Scientist: The target is a globin-sensor domain-containing protein from Nitrososphaerota: MRGMSLQEELRSLSDVAKSYLMLTSEDVERVKGFEGLFLENLDKIVRGALGSLLSCKLAAKFIERSGLTEERAADLFRRWLTLFVKGSYDLDHAKEVFKIGLAHARYGVPTRLVCLCAGAWLREILRVIGGSDVEDKAGLSISAAKLIFWNLVLMLQGYHIARRESLKKGGISPQLAEKLFMLKAEEVYKSFKERL

The starting design is an 80-residue minibinder: SSKILTEKEFDIFLEGLKQLINLYYKETGGADIPKAKEAQKLKDNFIKSKTQDDIIKGMDFLIKNRKNKVGAKAILDFVK

Predicted complex (target, then binder):
């Protein structure tokens, strides 16, 4: 008997995320219809988002350890924005974002940095929309937010799968890993609750 | 003397010890007879004593003798 394949897991998560966010083809087409706005402002968006990353103390040691240059980071941010604006938001798109998540997990980038980066991306995109003469700024902003969160969820799935498969390869089944975590969860909670 | 584990702790740590020893045996094919006997003895000792020290000894054996140390190190983190 075989469990759900990785591709089936990604499709299922993509479908759940779309349903939860009320993300439809109209949202995708709306953002794509304003491709010119986002691409005209590509360097501004990238510089704003990258500036937050480069000034973050939490990020500094991962950047230094990885050898990631400012130029390379800007290139990666440009590619991500292009995917956000031009992406199909289908299974192939989900696979690409999942691979980005796997890469971040491989280098030990914490998920809290991924979430902060997504927030900075949304901030800069909303600034561009707000400073434009787009007629329905609220509608476009809502669509952009849905698309950002869909991409974020698929990136985080990359972390989940990377951790699960690493432990499994190391001899710890997902079921055993859950038992281990639940065994200590109450003790850990009590310890930190008293400190905070 | 060593802390005796709760029934729940013992069951979970024994499950982990069994899984990792089975992987060790598959990887070596049982070719190192003294090491295979040591692995079995460490498992038997833990089953008898149900102590923290004996699960630590089992995980230390696996860290020393397996190339992939991820599982044994993970269980040790929860034991301590």
């Amino acid at each position: 008997m075989r469990g759900m394949s990785l591709q089936e897991e990604l499709r299922s998560l993509s479908d759940v995320a779309k349903s939860y966010l009320m993300l439809t083809s109209e949202d995708v087409e709306r953002v794509k219809g304003f491709e010119g706005l986002f691409l005209e402002n590509l360097d501004k968006i990238v510089r704003g988002a990258l500036g937050s990353l480069l000034s973050c103390k939490l990020a500094a040691k991962f950047i230094e350890r990885s050898g990631l240059t400012e130029e390379r980071a800007a290139d990666l941010f440009r590619r991500w924005l292009t995917l956000f604006v031009k992406g199909s938001y289908d299974l192939d798109h989900a696979k690409e974002v999942f691979k980005i998540g796997l890469a971040h997990a491989r280098y030990g980038v914490p998920t809290r940095l991924v979430c902060l980066c997504a927030g900075a991306w949304l901030r800069e995109i909303l600034r561009v929309i707000g400073g434009s003469d787009v007629e329905d700024k609220a509608g476009l902003s809502i669509s952009a937010a849905k698309l950002i969160f869909w991409n974020l969820v698929l990136m985080l799935q990359g972390y989940h799968i990377a951790r699960r498969e690493s432990l499994k390869k190391g001899g710890i089944s997902p079921q055993l890993a859950e038992k281990l975590f639940m065994l200590k969860a109450e003790e850990v909670y009590k310890s930190f609750k008293e400190r905070l | 003397s060593s802390k005796i584990l709760t029934e729940k702790e013992f069951d979970i740590f024994l499950e982990g010890l069994k899984q990792l020893i089975n992987l060790y045996y598959k990887e070596t094919g049982g070719a190192d007879i003294p090491k295979a006997k040591e692995a079995q003895k460490l498992k038997d000792n833990f089953i008898k004593s149900k102590t923290q020290d004996d699960i630590i000894k089992g995980m230390d054996f696996l860290i020393k003798n397996r190339k992939n140390k991820v599982g044994a190190k993970a269980i040790l983190d929860f034991v301590k």

Which site are we discussing?

Colleague: A mostly helical stretch of the target, R163 to E187, with a loop around G171 and I172. Residue numbers up to 80 belong to the binder. All structures and binding changes here come from a model's predictions, not from measurement. The starting design has no reliably predicted position on the target.

Scientist: What does Q19F, in helix 1, do?

Colleague: It is predicted to weaken binding. The binder lacks a settled pose with either polar glutamine or aromatic phenylalanine, so contacts cannot explain the loss.

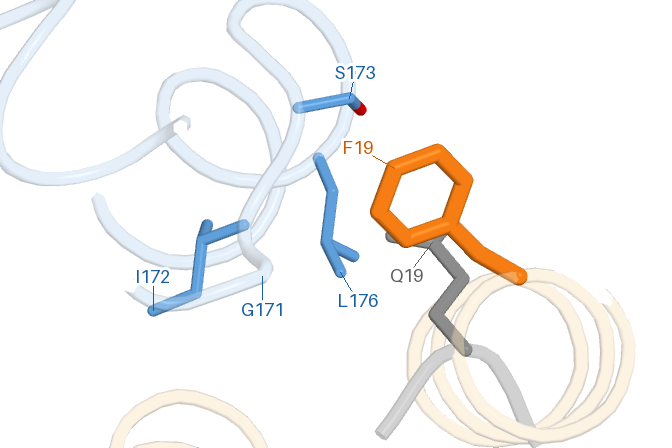
Q19F near target I172, S173 and L176, with the old side chain gray, the new one orange and target residues blue. These views use one predicted model apiece and draw its polar contacts as dashes; the text goes by what most predictions agree on, which may be fewer bonds.

Scientist: And E9R, in the same helix?

Colleague: The modelled interface improves, and this becomes the current lead. A definite pose emerges, with R9 resting against target L183 and forming a salt bridge with E187. The original glutamate may have repelled that acidic residue.

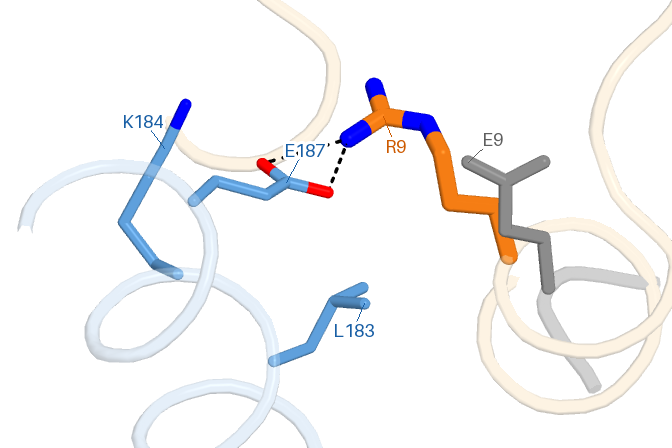
E9R with target L183, K184 and E187.

Scientist: What about I12W and F13L in helix 1, with V70H in helix 4?

Colleague: That is a large predicted loss. In the current lead, I12 lies against target K179, L180 and L183, F13 against L180 and L183, and V70 against G170. The variant has no dependable pose. Reshaping that nonpolar surface may spoil the fit, but no single substitution can be blamed.

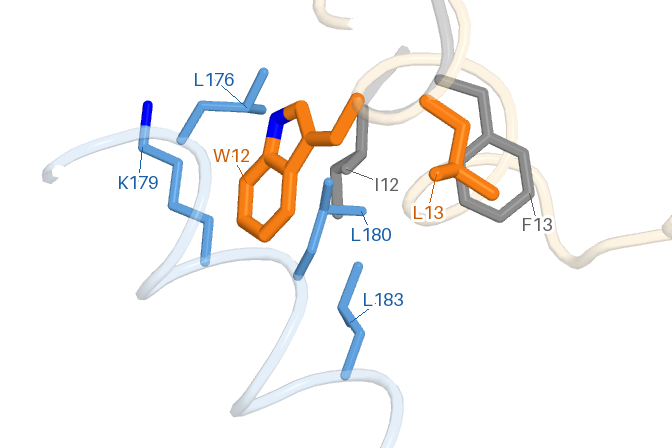
I12W and F13L with target K179, L180 and L183.

Scientist: How does A74Y, in helix 4, fare?

Colleague: It is expected to be a much weaker binder. A74 only grazes target L167, and with tyrosine the placement becomes uncertain. Perhaps the ring lacks room among its present neighbours.

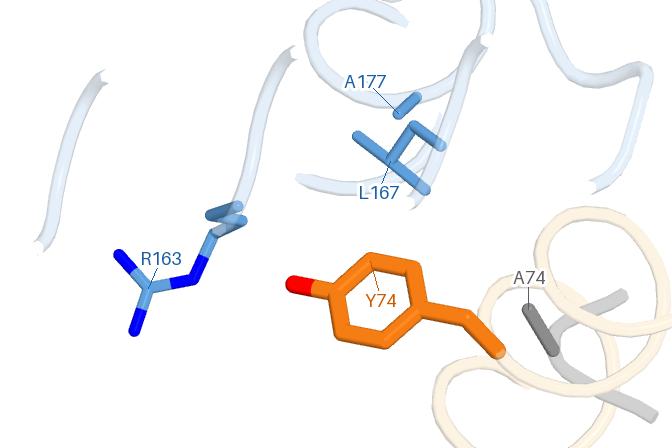
A74Y with target R163, L167 and A177.

Scientist: And I75V, next door?

Colleague: The modelled interface deteriorates. I75 touches target I172, whereas the valine variant finds no clear pose. Being a carbon shorter, valine may leave that hydrophobic contact underfilled.

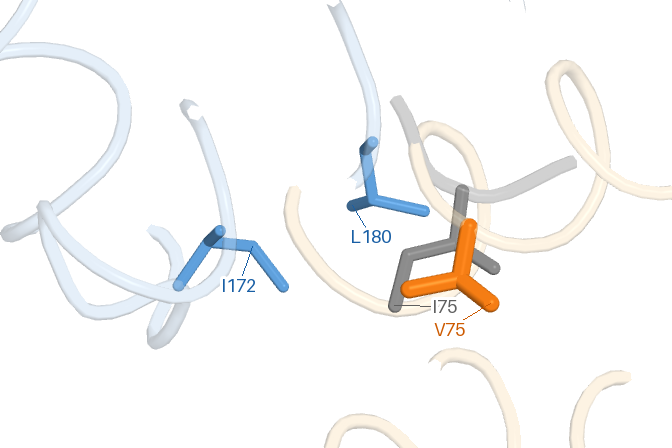
I75V with target I172 and L180.

Scientist: Suppose we combine K8I, in helix 1, with A74L and I75L?

Colleague: Predicted binding falls sharply. K8 had leaned on target L183 and paired with E186, while A74 and I75 met L167 and I172. No reliable pose remains. Either the missing charge or the reshaped helix 4 surface could matter.

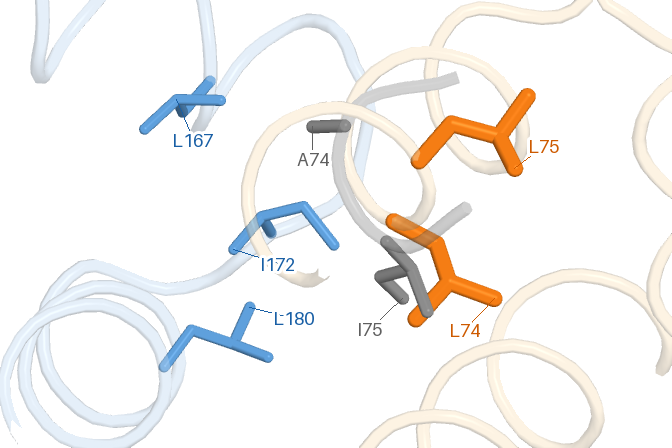
I75L and A74L, overlaid on the earlier pose, with target L167, I172 and L180.

Scientist: What of R66T and N68S in the loop before helix 4, plus G71I within that helix?

Colleague: The modelled interface deteriorates badly, and the pose is unresolved. R66 and N68 had hydrogen-bonded to the target backbone at G170 and K169, respectively, and G71 had a backbone-to-backbone bond with G170. Shorter side chains may not reach, and isoleucine may obstruct such a close approach.

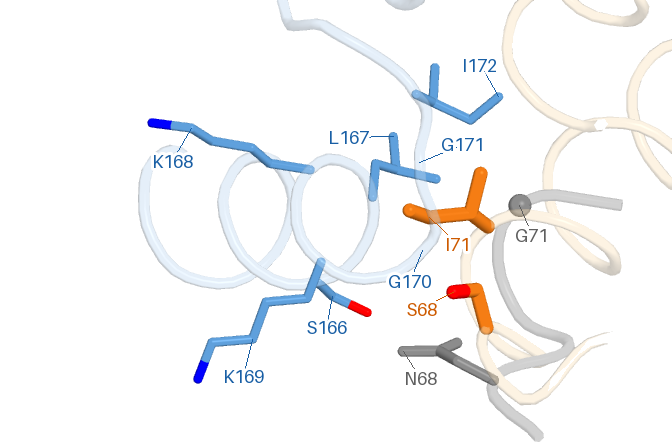
G71I and N68S, overlaid on the earlier pose, with target K169, G170 and I172.

Scientist: How about R9I, E15V and F78W, spanning helices 1 and 4?

Colleague: Together they are predicted to weaken binding greatly. Nonpolar replacements cannot keep R9's salt bridge to target E187 or E15's to K179, and tryptophan adds bulk where F78 met L180, F181 and K184. With no trustworthy pose, these explanations remain inferences.

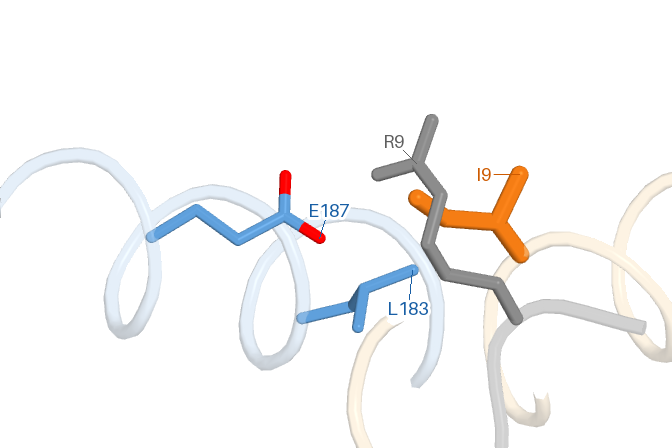
R9I, overlaid on the earlier pose, with target L183 and E187.

Scientist: And K8R with V70F and G71H?

Colleague: The predicted loss is large, and the binder has no clear placement. Arginine preserves the charge that paired with target E186, but rings replace two small residues beside G170. Crowding there is plausible, though this trial does not isolate it.

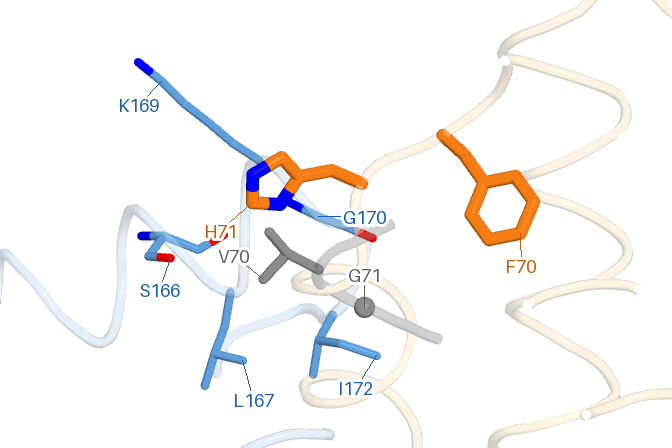
G71H and V70F, overlaid on the earlier pose, with target L167, G170 and I172.

Scientist: What happens with K8Y and L20F in helix 1, and K80Q at the C-terminus?

Colleague: We expect a far weaker binder. Tyrosine cannot reproduce K8's salt bridge to target E186, phenylalanine enlarges a residue that sat against G171, and K80 had only brushed K184. The variant offers no firm pose to separate these effects.

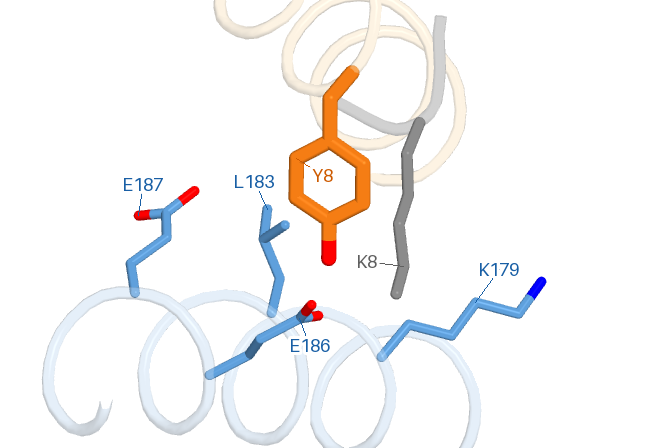
K8Y, overlaid on the earlier pose, with target L183, E186 and E187.

Scientist: And N68E, V70D and D77Y, in and just before helix 4?

Colleague: The modelled interface deteriorates steeply, leaving the placement in doubt. N68 had bonded to target K169's backbone, V70 had touched G170, and D77 had skimmed K184. Two new acids might be poorly suited to sitting near backbone carbonyls.

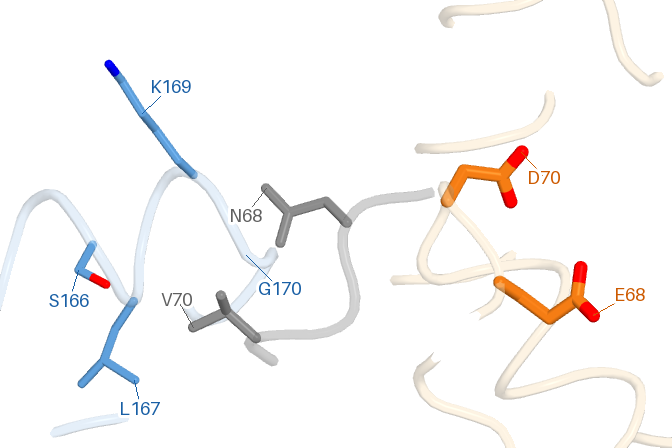
V70D and N68E, overlaid on the earlier pose, with target L167, K169 and G170.

Scientist: What about F13Y, A74Y and F78M together?

Colleague: That is a large predicted gain, and it becomes the current lead. Where alanine hardly reached target L167, Y74 nestles against L167, I172, A177 and L180 and hydrogen-bonds to A177's backbone. Y13 keeps L180 but leaves L183, while M78 keeps L180 and K184 but leaves F181. Binder V70 now meets L167, and I75 reaches L180. The gain comes despite losing the K8 and R9 salt bridges and Q19's bond to target S173's backbone.

Since A74Y alone was a predicted loss, tyrosine evidently needs one or both companions. Flexible methionine, a helical turn away, may make room for it.

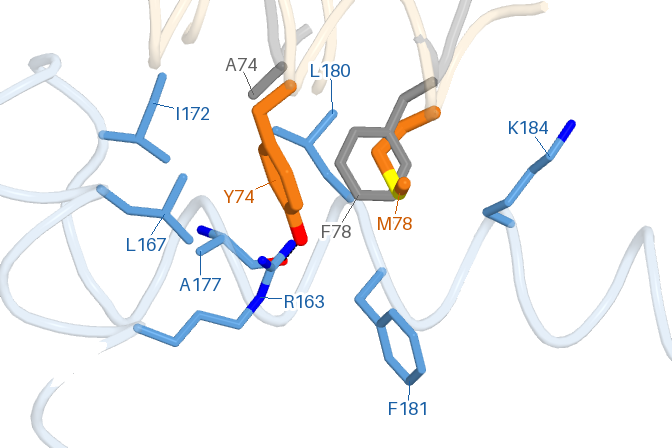
A74Y and F78M with target L167, I172, A177, L180 and K184.

Scientist: What does Q52R, in helix 3, do?

Colleague: Predicted binding is essentially unchanged, so the current lead stays. Q52 had no lasting target contact, whereas R52 forms a salt bridge with E187. R9 regains its own bridge there, and Y13 touches L183 again. Exposed charge pairs may add little because they compete with water.

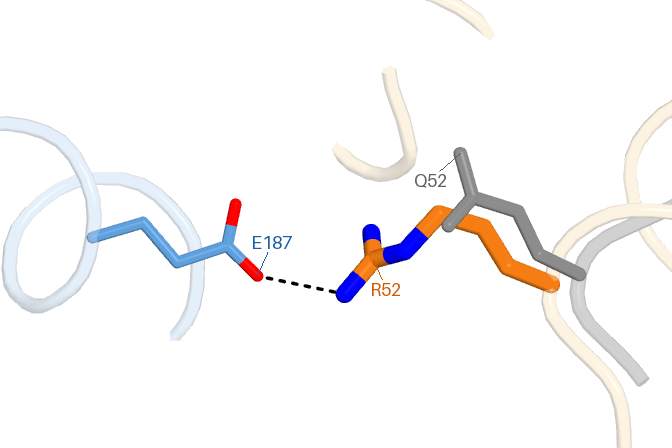
Q52R with target E187.

Scientist: And I55A, also in helix 3?

Colleague: It is predicted to weaken binding substantially. Neither residue steadily touches the target, yet the interface shifts. Binder K8, L20 and K80 lose contacts with L183, G171 and K184, respectively, while Q19 gains contacts with S173 and L176. I55 may support the binder's core and so position its contacting helices.

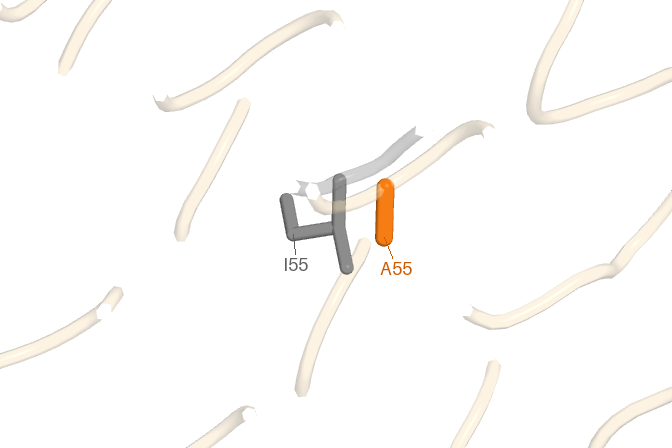
I55A, with no target residue close enough to draw.

Scientist: How does G71S fare?

Colleague: It brings a large predicted loss. Glycine lightly touches target G170 and I172. Serine presses against both and hydrogen-bonds to G170's backbone, but binder L20 loses I172. Even a small side chain may disturb this close fit, consistent with the earlier trials containing G71I and G71H.

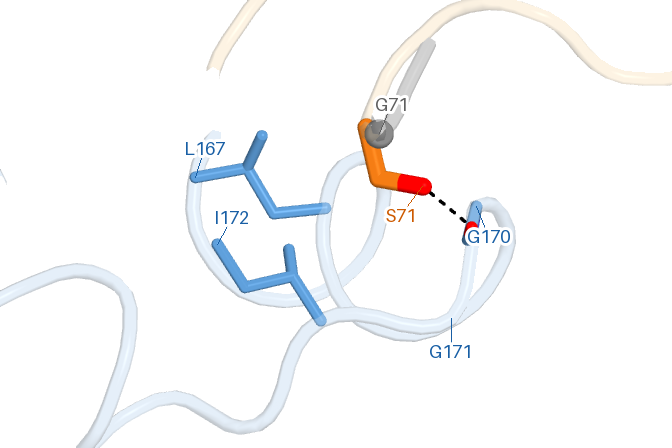
G71S with target G170, G171 and I172.

Scientist: And K8E?

Colleague: The modelled interface holds about level, so the substitution is not kept. Both side chains rest on target L183, suggesting that their carbon stems matter more than their charge in the current lead.

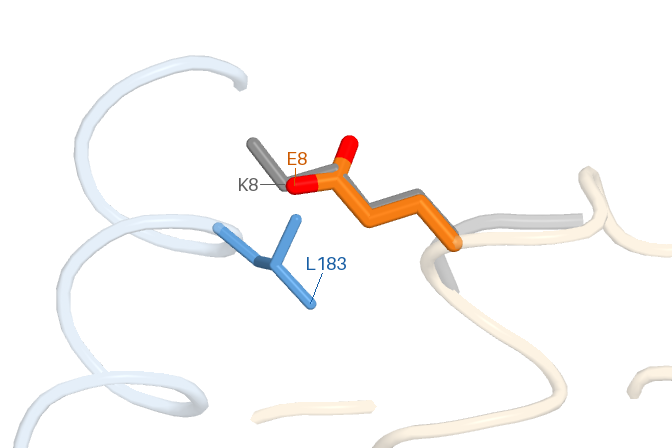
K8E with target L183.

Scientist: Which design comes out best overall?

Colleague: The one carrying E9R, F13Y, A74Y and F78M. It has a confidently modelled interface and is expected to bind far more strongly than the start.

Its sequence is: SSKILTEKRFDIYLEGLKQLINLYYKETGGADIPKAKEAQKLKDNFIKSKTQDDIIKGMDFLIKNRKNKVGAKYILDMVK

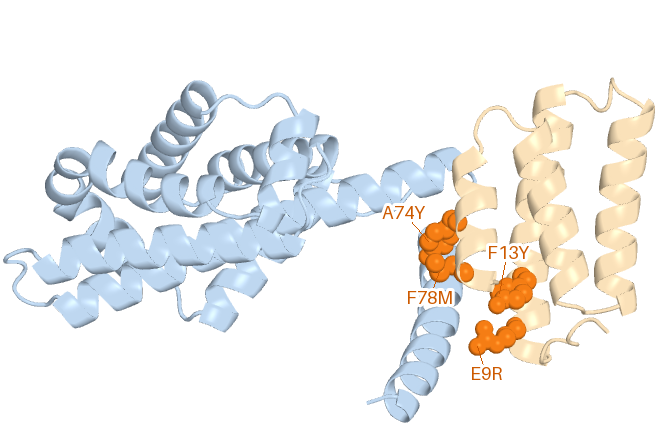
The final complex, with the target pale blue, the binder pale orange and side chains that differ from the start as orange spheres.

Scientist: So what does this target want from a binder?

Colleague: The predictions favor broad, largely nonpolar coverage of target L167, I172, L180 and L183. Helix 4 supplies V70, I75 and Y74, whose hydroxyl can bond to the target backbone, with that tyrosine favored alongside Y13 and M78. Helix 1 supplies hydrophobic I12, L20 and L23, along with Y13. Around the edge, E15 pairs with target K179, polar R66 and N68 bond to the backbone at G170 and K169, and position 9 prefers arginine to glutamate.

The predictions also favor keeping glycine at 71 and isoleucine at 55 and 75. Avoid adding bulk without considering its neighbours, and do not assume that an extra salt bridge or hydrogen bond will strengthen predicted binding.